Target, a GIY-YIG nuclease family protein: MSGGWVYVLTNKPNGILYTGVTADLSRRVWQHRSGLSAYFTKRYSLNRLVWCEFHESIEAAIQKERNMKHWPRTWKVRLVLAMNPDWDDLYETINQ
Starting nanobody (VHH), numbered sequentially along the chain: EVQLVESGGGLVQAGGSLRLSCVASGITISNSLHAWYRQPPGNERDWVATINNGIKVYADSVKGRFTVSRDNAKNTLYLQMNSLEPEDTATYYCWDFNNNIWGQGTLVTVSS

Predicted complex (target, then binder):
Amino acid sequence: MSGGWVYVLTNKPNGILYTGVTADLSRRVWQHRSGLSAYFTKRYSLNRLVWCEFHESIEAAIQKERNMKHWPRTWKVRLVLAMNPDWDDLYETINQ
Amino acid sequence: EVQLVESGGGLVQAGGSLRLSCVASGITISNSLHAWYRQPPGNERDWVATINNGIKVYADSVKGRFTVSRDNAKNTLYLQMNSLEPEDTATYYCWDFNNNIWGQGTLVTVSS
């Protein structure tokens, strides 16, 4: 069984939040940053990775992503602030 | 009964180094989000660094000088502080996200 990542993108600190799920976080964020992403994230330039969480099961990651898409914005902001209070782009961090 | 206990603080000259420790009990530190915060005298608590599942994130003011790490066998979180500056003077706290628990703090004083 392969694992998966749940992640949150934004356009600026405390900006528009997008929740996604992927088996390959580095490639997926690279696609967003390169403009090769879904219409919504491309239109609003949601290129900054501000939160991520690894799950050993892709099925668990998918369920977490579904749950988070229904969360109030304040709950998502709380997760981001816990990990990354300065809203830094974590892209370089996850690529080592 | 979850507890976090910081240690390793003290008086150090500017340019020096200290390693802070945060020993956890009642939880396993390896799979959860933990952070270091600091409170300078007379100021609010400021974020310093976070470790979450191998991902380490730092405040701009400490990047390149501080390193967060953990030793799962000792259930201990560390903050290695190098090239210390007087502006680093503060009480340093470790924080556990899941239980929202703080340690008692350890005072670091950096003299010029």
């Amino acid at each position: 069984m392969s694992g998966g990542w749940v992640y949150v993108l934004t356009n600026k600190p405390n900006g528009i939040l997008y929740t996604g799920v992927t088996a390959d976080l580095s490639r997926r964020v690279w696609q967003h940053r390169s403009g090769l992403s879904a219409y919504f994230t491309k239109r609003y330039s949601l290129n900054r990775l501000v939160w991520c969480e690894f799950h050993e099961s892709i099925e668990a990651a998918i369920q977490k992503e579904r749950n988070m898409k229904h969360w109030p914005r304040t709950w998502k902001v709380r997760l981001v602030l816990a990990m990354n209070p300065d809203w830094d782009d974590l892209y370089e961090t996850i690529n080592q | 009964e979850v507890q976090l206990v910081e240690s390793g603080g003290g008086l150090v000259q500017a340019g020096g180094s200290l390693r802070l420790s945060c020993v956890a009990s009642g939880i396993t530190i390896s799979n959860s989000l933990h952070a270091w915060y600091r409170q300078p005298p007379g100021n609010e608590r400021d974020w310093v660094a976070t470790i979450n599942n191998g991902i380490k994130v730092y405040a701009d003011s400490v990047k390149g000088r501080f390193t967060v790490s953990r030793d799962n066998a000792k259930n201990t979180l560390y903050l290695q502080m190098n090239s210390l500056e007087p502006e680093d003077t503060a009480t340093y706290y470790c924080w556990d996200f899941n239980n929202n628990i703080w340690g008692q703090g350890t005072l670091v004083t950096v003299s010029s």
The complexes were modelled and their binding was judged from those models, so every structure and outcome below is a computed prediction, not a measurement.

Trial 1 made the change Thr50Ser, in CDR2 of the starting design. Predicted affinity rose, and the variant became the current lead. Thr50 had packed on the target's Met83 and hydrogen-bonded to its backbone. Ser50 kept both contacts and added a hydrogen bond to the backbone of the target's Ala82. The smaller hydroxyl side chain probably fitted more easily against this stretch of backbone.

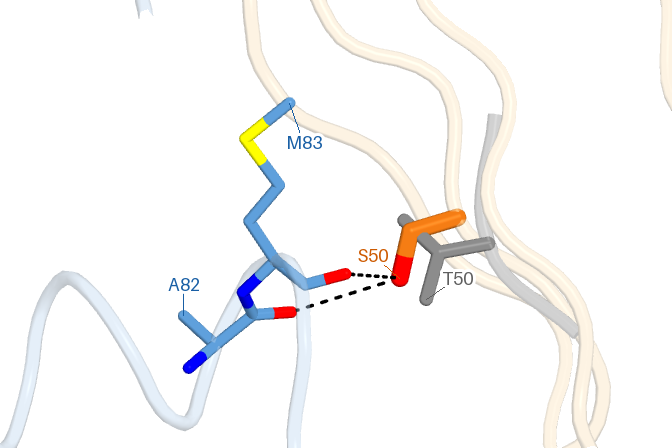
Close-up of Thr50Ser with the target's Ala82 and Met83; the old side chain is gray, the new one orange and the target's residues blue. Dashes in these pictures mark polar contacts in a single prediction; the text follows the consensus of the predictions, so the two can differ.

Trial 2 made the change Asn52Arg, in CDR2. Predicted affinity fell sharply, and the current lead stood. The binder's Asn52 had hydrogen-bonded to the backbone of the target's Cys52 and packed on its Met83. With Arg52 the model gave no reliable placement, so no new contacts can be read. Arginine's greater length and its charge were probably poorly suited to the space asparagine had filled.

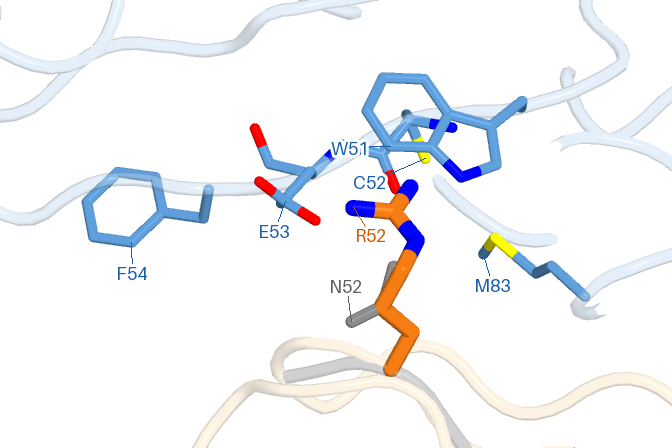
Close-up of Asn52Arg, laid onto the earlier design's pose, with the target's Trp51, Cys52, Glu53, Phe54 and Met83.

Trial 3 combined Ser50Asn/Asn52Thr/Ile55Arg, all in CDR2. Predicted binding was greatly reduced, and the lead did not change. Ser50 and Asn52 had supplied hydrogen bonds to the target's backbone, while Ile55 had packed on its Trp5, Cys52 and Met83. The variant's pose was too uncertain to interpret. A charged arginine in place of Ile55 seems a likely contributor, but the three effects cannot be separated.

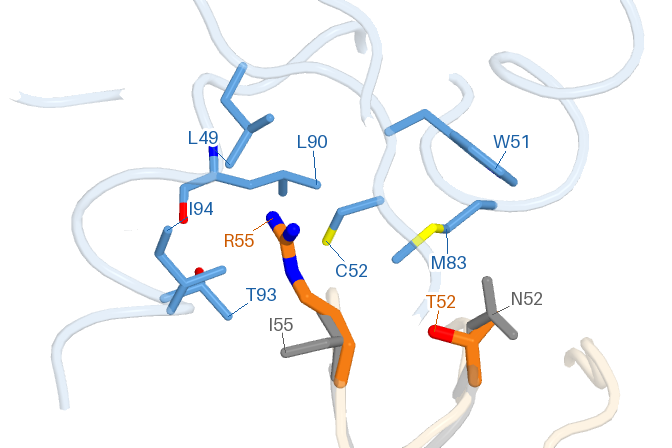
Close-up of Asn52Thr and Ile55Arg, laid onto the earlier design's pose, with target residues including Cys52, Met83, Leu90 and Thr93.

Trial 4 made the change Ser50His, in CDR2. It was predicted to destabilize the complex strongly, and was not carried forward. Ser50 had hydrogen-bonded to the backbone of the target's Ala82 and Met83 while packing on Met83. His50 is also polar but much bulkier, and size is the likelier problem. The model did not settle on a trustworthy arrangement.

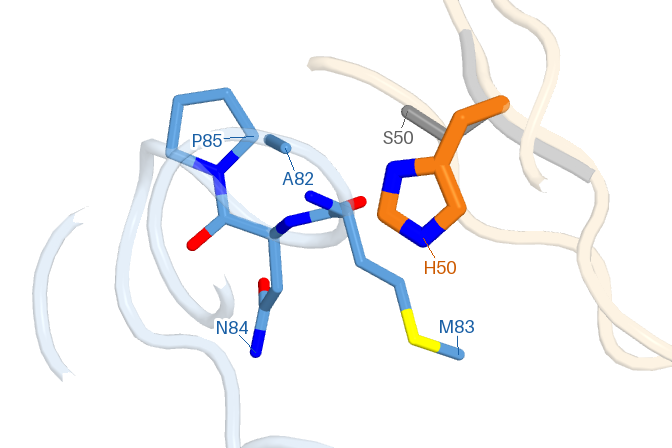
Close-up of Ser50His, laid onto the earlier design's pose, with the target's Ala82, Met83, Asn84 and Pro85.

Trial 5 made the change Asn52Met, in CDR2. Predicted affinity decreased greatly, leaving the lead in place. Asn52 had joined a hydrogen bond to the target's Cys52 backbone with packing on its Met83. Methionine could in principle pack, but its side chain is a poor substitute for asparagine's polar group, which may explain the fall. The predicted pose was again unreliable.

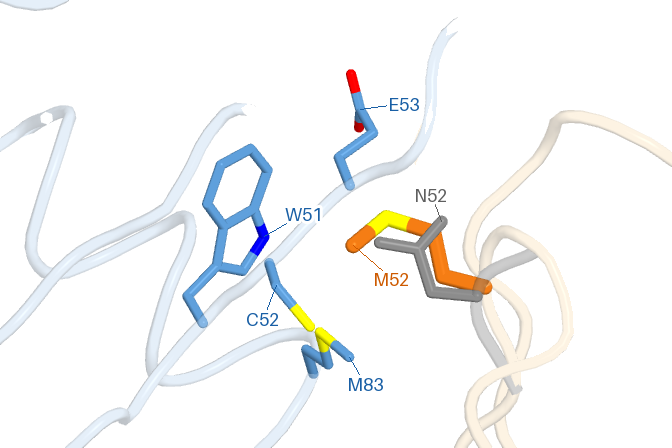
Close-up of Asn52Met, laid onto the earlier design's pose, with the target's Trp51, Cys52, Glu53 and Met83.

Trial 6 made the change Ser50Leu, in CDR2. Predicted binding was much reduced, and the current lead was kept. Leucine cannot make the side-chain hydrogen bonds that Ser50 had made to the backbone of the target's Ala82 and Met83, and it is larger. Either difference could account for the result; without a dependable pose, the model could not say which.

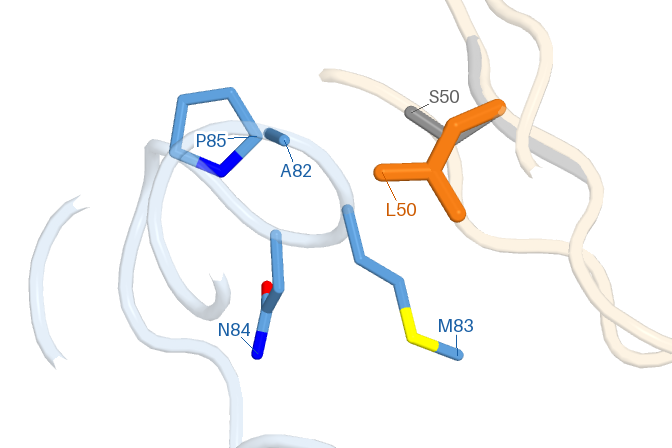
Close-up of Ser50Leu, laid onto the earlier design's pose, with the target's Ala82, Met83, Asn84 and Pro85.

Trial 7 made the change Ala59Glu, at the end of CDR2. Predicted affinity fell, though less severely than in the trials just before it, and the lead was unchanged. Both Ala59 and Glu59 made only marginal contact with the target's Asp86. Placing a negative charge near that acidic residue was probably unfavorable.

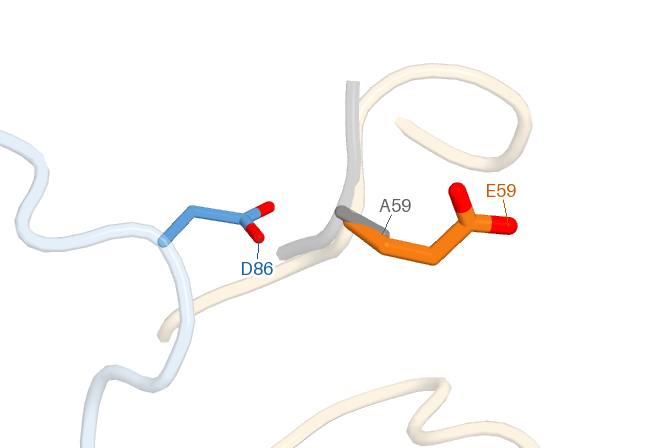
Close-up of Ala59Glu with the target's Asp86.

Trial 8 combined Ser50Thr/Asn52Asp/Tyr58Ala, all in CDR2. The set was predicted to destabilize the complex strongly, and the lead stood. Ser50 and Asn52 had both bonded to the target's backbone, and Tyr58 had lain at the edge of contact with its Asp88. No confident new arrangement emerged. Asp52 would have brought a negative charge toward the strand that carries the target's Glu53, a plausible but unisolated cause.

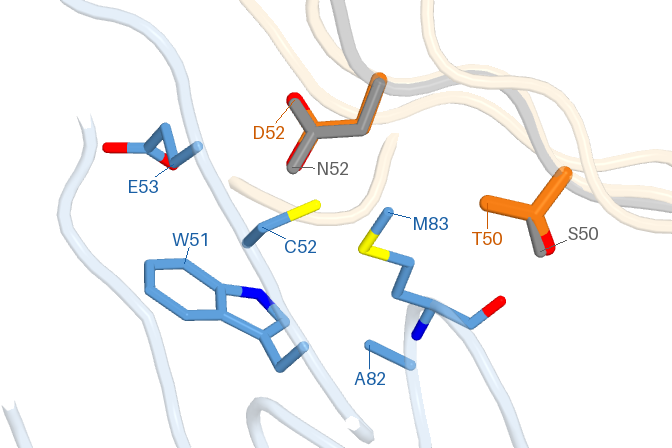
Close-up of Ser50Thr and Asn52Asp, laid onto the earlier design's pose, with the target's Trp51, Cys52, Glu53, Ala82 and Met83.

Trial 9 combined Asn52Leu/Asn53Asp/Ile55Thr, all in CDR2. Predicted affinity dropped by a large margin, and the set was not carried forward. Asn52 and Asn53 had hydrogen-bonded to the backbone of the target's Cys52 and Phe54 respectively, and Ile55 had packed on Trp5, Cys52 and Met83. The variant put a greasy side chain where a polar one had worked and a more polar one where a greasy one had, which may have hurt. The uncertain pose does not apportion blame.

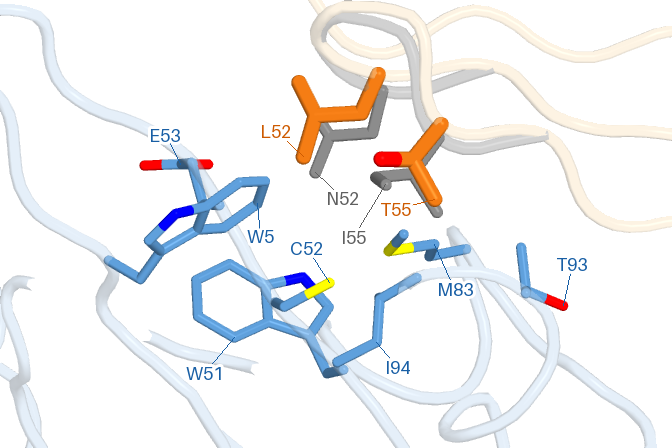
Close-up of Asn52Leu and Ile55Thr, laid onto the earlier design's pose, with target residues including Trp5, Cys52, Glu53 and Met83.

Trial 10 made the change Val57Ser, in CDR2. Predicted binding was greatly reduced, and the lead remained. Val57 had packed on the target's Met83, Asn84 and Leu90. Serine is smaller and polar, so it probably gave up hydrophobic contact there. The model offered no firm pose in which to check this.

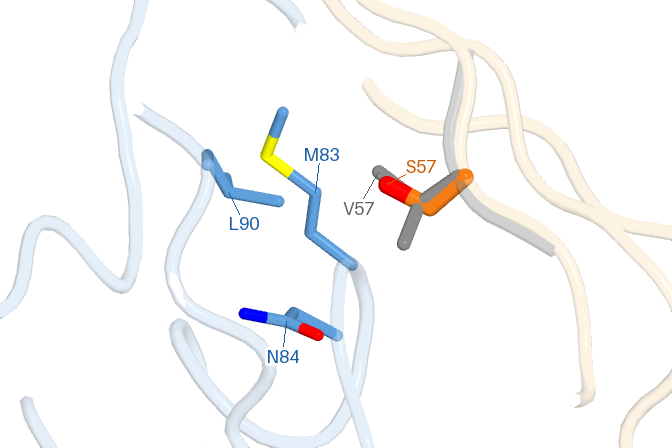
Close-up of Val57Ser, laid onto the earlier design's pose, with the target's Met83, Asn84 and Leu90.

Trial 11 combined Asn52His/Ile55Thr in CDR2 with Trp95Ile in CDR3. Predicted affinity decreased sharply, and the lead was retained. Besides the CDR2 contacts already described, the set replaced Trp95, which had packed on the target's Ala82. Losing that broad aromatic surface may have mattered, but the changes came together and the resulting pose could not be trusted.

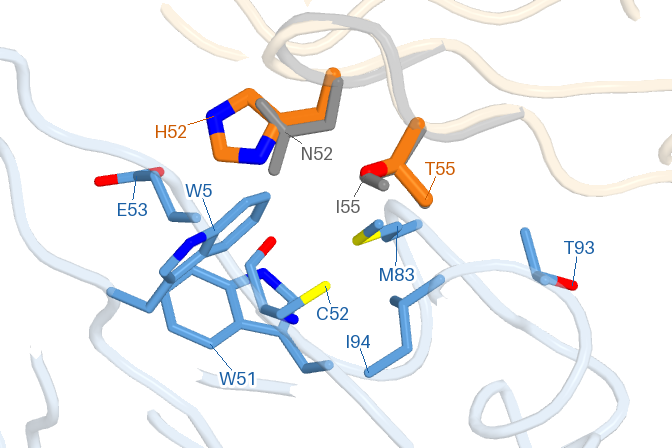
Close-up of Asn52His and Ile55Thr, laid onto the earlier design's pose, with target residues including Trp5, Cys52, Glu53 and Met83.

Trial 12 made the change Asn53Thr, in CDR2. Predicted affinity rose, and this variant became the current lead. Asn53 had used its side chain to bond to the backbone of the target's Phe54; with Thr53 the hydrogen bond ran backbone to backbone, and packing on Phe54 persisted. Nearby, Asn52 gained a hydrogen bond to the target's Glu53, while Ile55 exchanged contact with Trp5 for contact with Thr93. Threonine's compact, partly hydrophobic side chain probably suited the place beside Phe54.

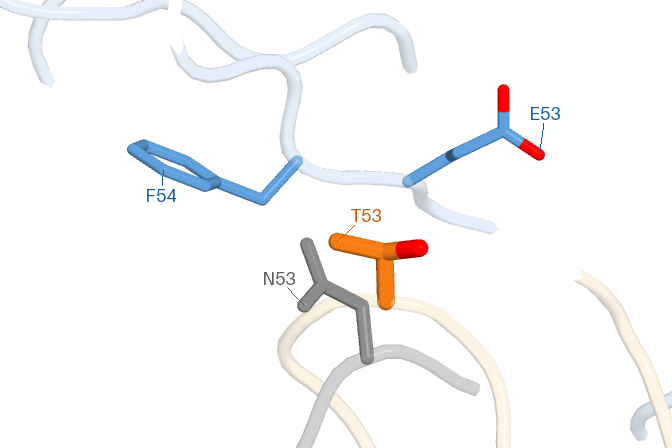
Close-up of Asn53Thr with the target's Glu53 and Phe54.

Trial 13 combined Gly54Ile/Ile55Val in CDR2 with Asn98Tyr in CDR3. Predicted binding was improved, and the set was carried forward as the current lead. Gly54 had hardly met the target, whereas Ile54 packed on its Trp5 and Phe54. Val55 kept contact with Cys52 and Met83, regained Trp5 and gave up Thr93. Tyr98 formed a hydrogen bond to the target's Lys64, where Asn98 had made no lasting contact. Asn52 lost its bond to Glu53. Added hydrophobic surface at position 54 probably helped, though no single change can take the credit.

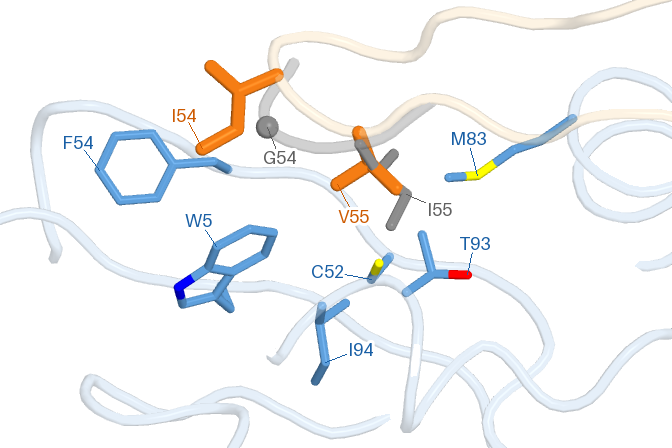
Close-up of Gly54Ile and Ile55Val with target residues including Trp5, Cys52, Phe54 and Met83.

Trial 14 combined His34Ile in CDR1, Ser50Thr in CDR2 and Asn100Asp in CDR3. Predicted affinity was essentially unchanged, so the lead stayed as it was. Thr50 preserved Ser50's packing and both of its backbone hydrogen bonds, consistent with the similar chemistry of the two residues. Positions 34 and 100 had no steady target contact before or after. Asn52 and Tyr98 each gained a hydrogen bond to the target's Glu53, without a visible net benefit.

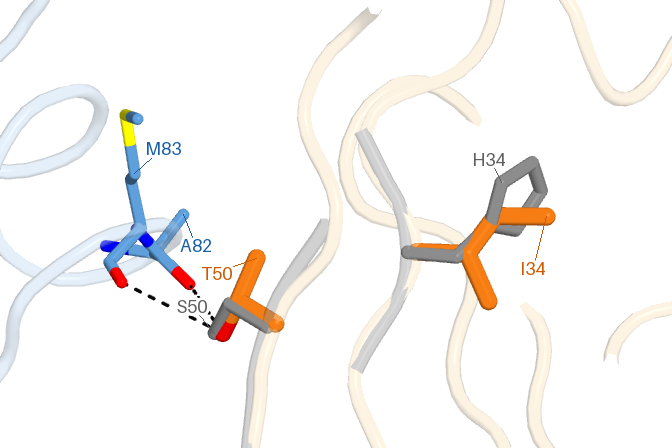
Close-up of His34Ile and Ser50Thr with the target's Ala82 and Met83.

Trial 15 combined Ser50Arg in CDR2 with Phe97Val/Tyr98Ser in CDR3. The set was predicted to destabilize the complex strongly, and the lead was kept. Phe97 had packed on the target's Arg78, Leu79 and Ala82, and Tyr98 had bonded to Lys64. The set combined a bulky charge at position 50 with smaller side chains in CDR3; any of these may have contributed. The pose was not well defined.

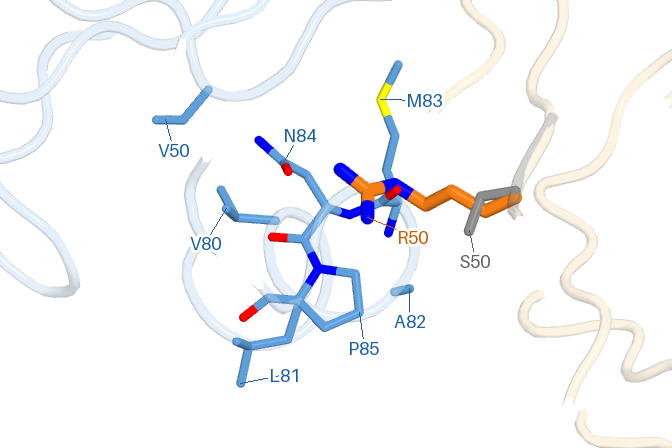
Close-up of Ser50Arg, laid onto the earlier design's pose, with target residues including Leu81, Ala82, Met83 and Asn84.

Trial 16 combined Leu33His/Ala35Leu in CDR1 with Tyr58Met in CDR2. Predicted affinity fell by a large margin, and the lead stood. Here the pose remained readable. His33 kept packing on the target's Met83 but not Ala82, which Leu35 now contacted instead. Trp47 lost Asp86, Asn52 and Thr53 lost their packing on Glu53, and the binder's Asp60 came near Asp86, a like charge. Replacing greasy Leu33 with a more polar residue may have contributed, but the changes were not tested apart.

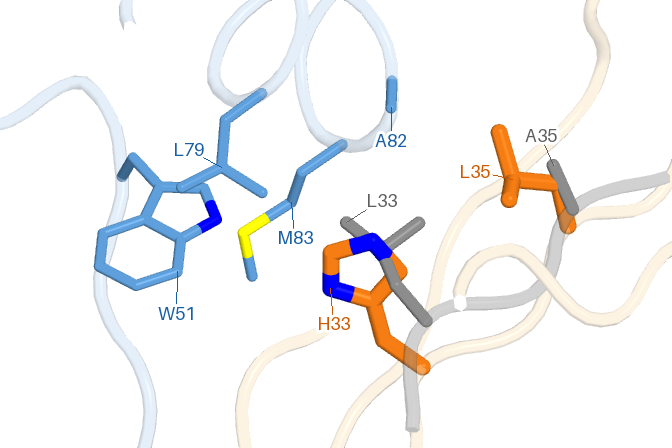
Close-up of Leu33His and Ala35Leu with the target's Trp51, Leu79, Ala82 and Met83.

Trial 17 combined Asn52Lys/Thr53Lys in CDR2 with Phe97Lys in CDR3. Predicted binding was drastically reduced, and the set was dropped. Asn52 and Thr53 had both packed on the target's Glu53 and bonded to backbone, at Cys52 and Phe54. Opposite charge near Glu53 evidently did not rescue the set. Lys97 would have placed a positive charge near the target's Arg78, a likely penalty, though the pose was too unsure to confirm it.

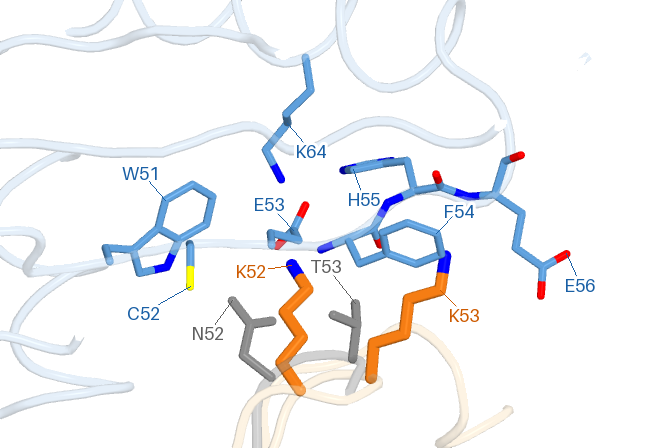
Close-up of Asn52Lys and Thr53Lys, laid onto the earlier design's pose, with target residues including Cys52, Glu53, Phe54 and Lys64.

Trial 18 made the change Phe97Trp, in CDR3. Predicted affinity decreased greatly, and the lead was unchanged. Trp97 still packed on the target's Arg78, Leu79 and Ala82, but Asn52 and Thr53 no longer packed on Glu53. Tryptophan's extra bulk may have shifted the binder slightly, yet the contacts alone do not account for so large a fall.

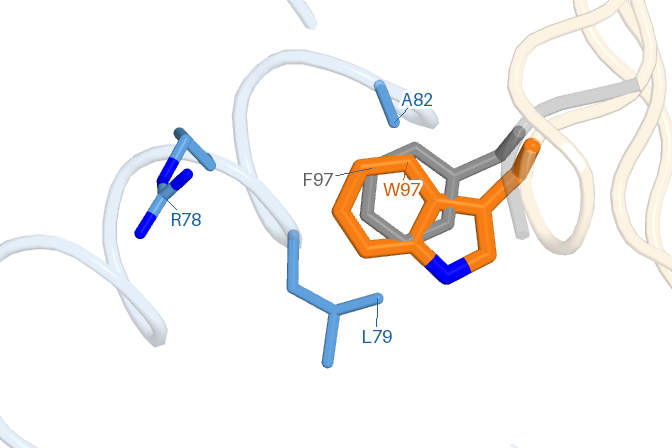
Close-up of Phe97Trp with the target's Arg78, Leu79 and Ala82.

The best design overall was the one from trial 13, carrying Thr50Ser/Asn53Thr/Gly54Ile/Ile55Val/Asn98Tyr. Its predicted affinity was far above that of the starting nanobody, and its interface was modelled with confidence.
Final design: EVQLVESGGGLVQAGGSLRLSCVASGITISNSLHAWYRQPPGNERDWVASINTIVKVYADSVKGRFTVSRDNAKNTLYLQMNSLEPEDTATYYCWDFYNNIWGQGTLVTVSS

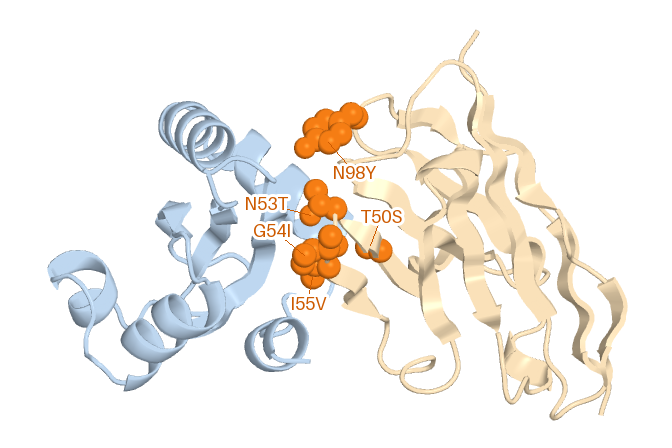
The whole final complex, with the target pale blue, the binder pale orange and the side chains that differ from the start shown as orange spheres.

For this target, the predictions favor a CDR2 that pairs small polar residues with hydrophobic ones. Position 50 wants a small hydroxyl side chain that bonds to the backbone of the target's Ala82 and Met83: serine or threonine served, while histidine and leucine alone were strongly disfavored. Position 52 favors asparagine, bonded to the Cys52 backbone; arginine and methionine each failed alone in the predictions, and five other replacements failed within combinations. At position 53, threonine beside Phe54 was predicted to improve on asparagine.

Hydrophobic side chains suit positions 54, 55 and 57, facing Trp5, Cys52, Phe54, Met83 and Leu90. The evidence is direct for keeping Val57 rather than serine, but Ile54 and Val55 were tested only together with Tyr98. In CDR3, Phe97 is favored over the larger tryptophan against Arg78, Leu79 and Ala82. Tyr98, bonded to Lys64, is promising but unisolated, as is the case for keeping Trp95 and Leu33 as hydrophobic contacts with the helix around Ala82.

The predictions advise against bulk at position 50 and against added negative charge near Asp86, as with Glu59. The binder's Lys63, which forms a salt bridge with Asp88, and Trp47, which packs on Pro85 and Asp86, were never varied; keeping them is reasonable but untested.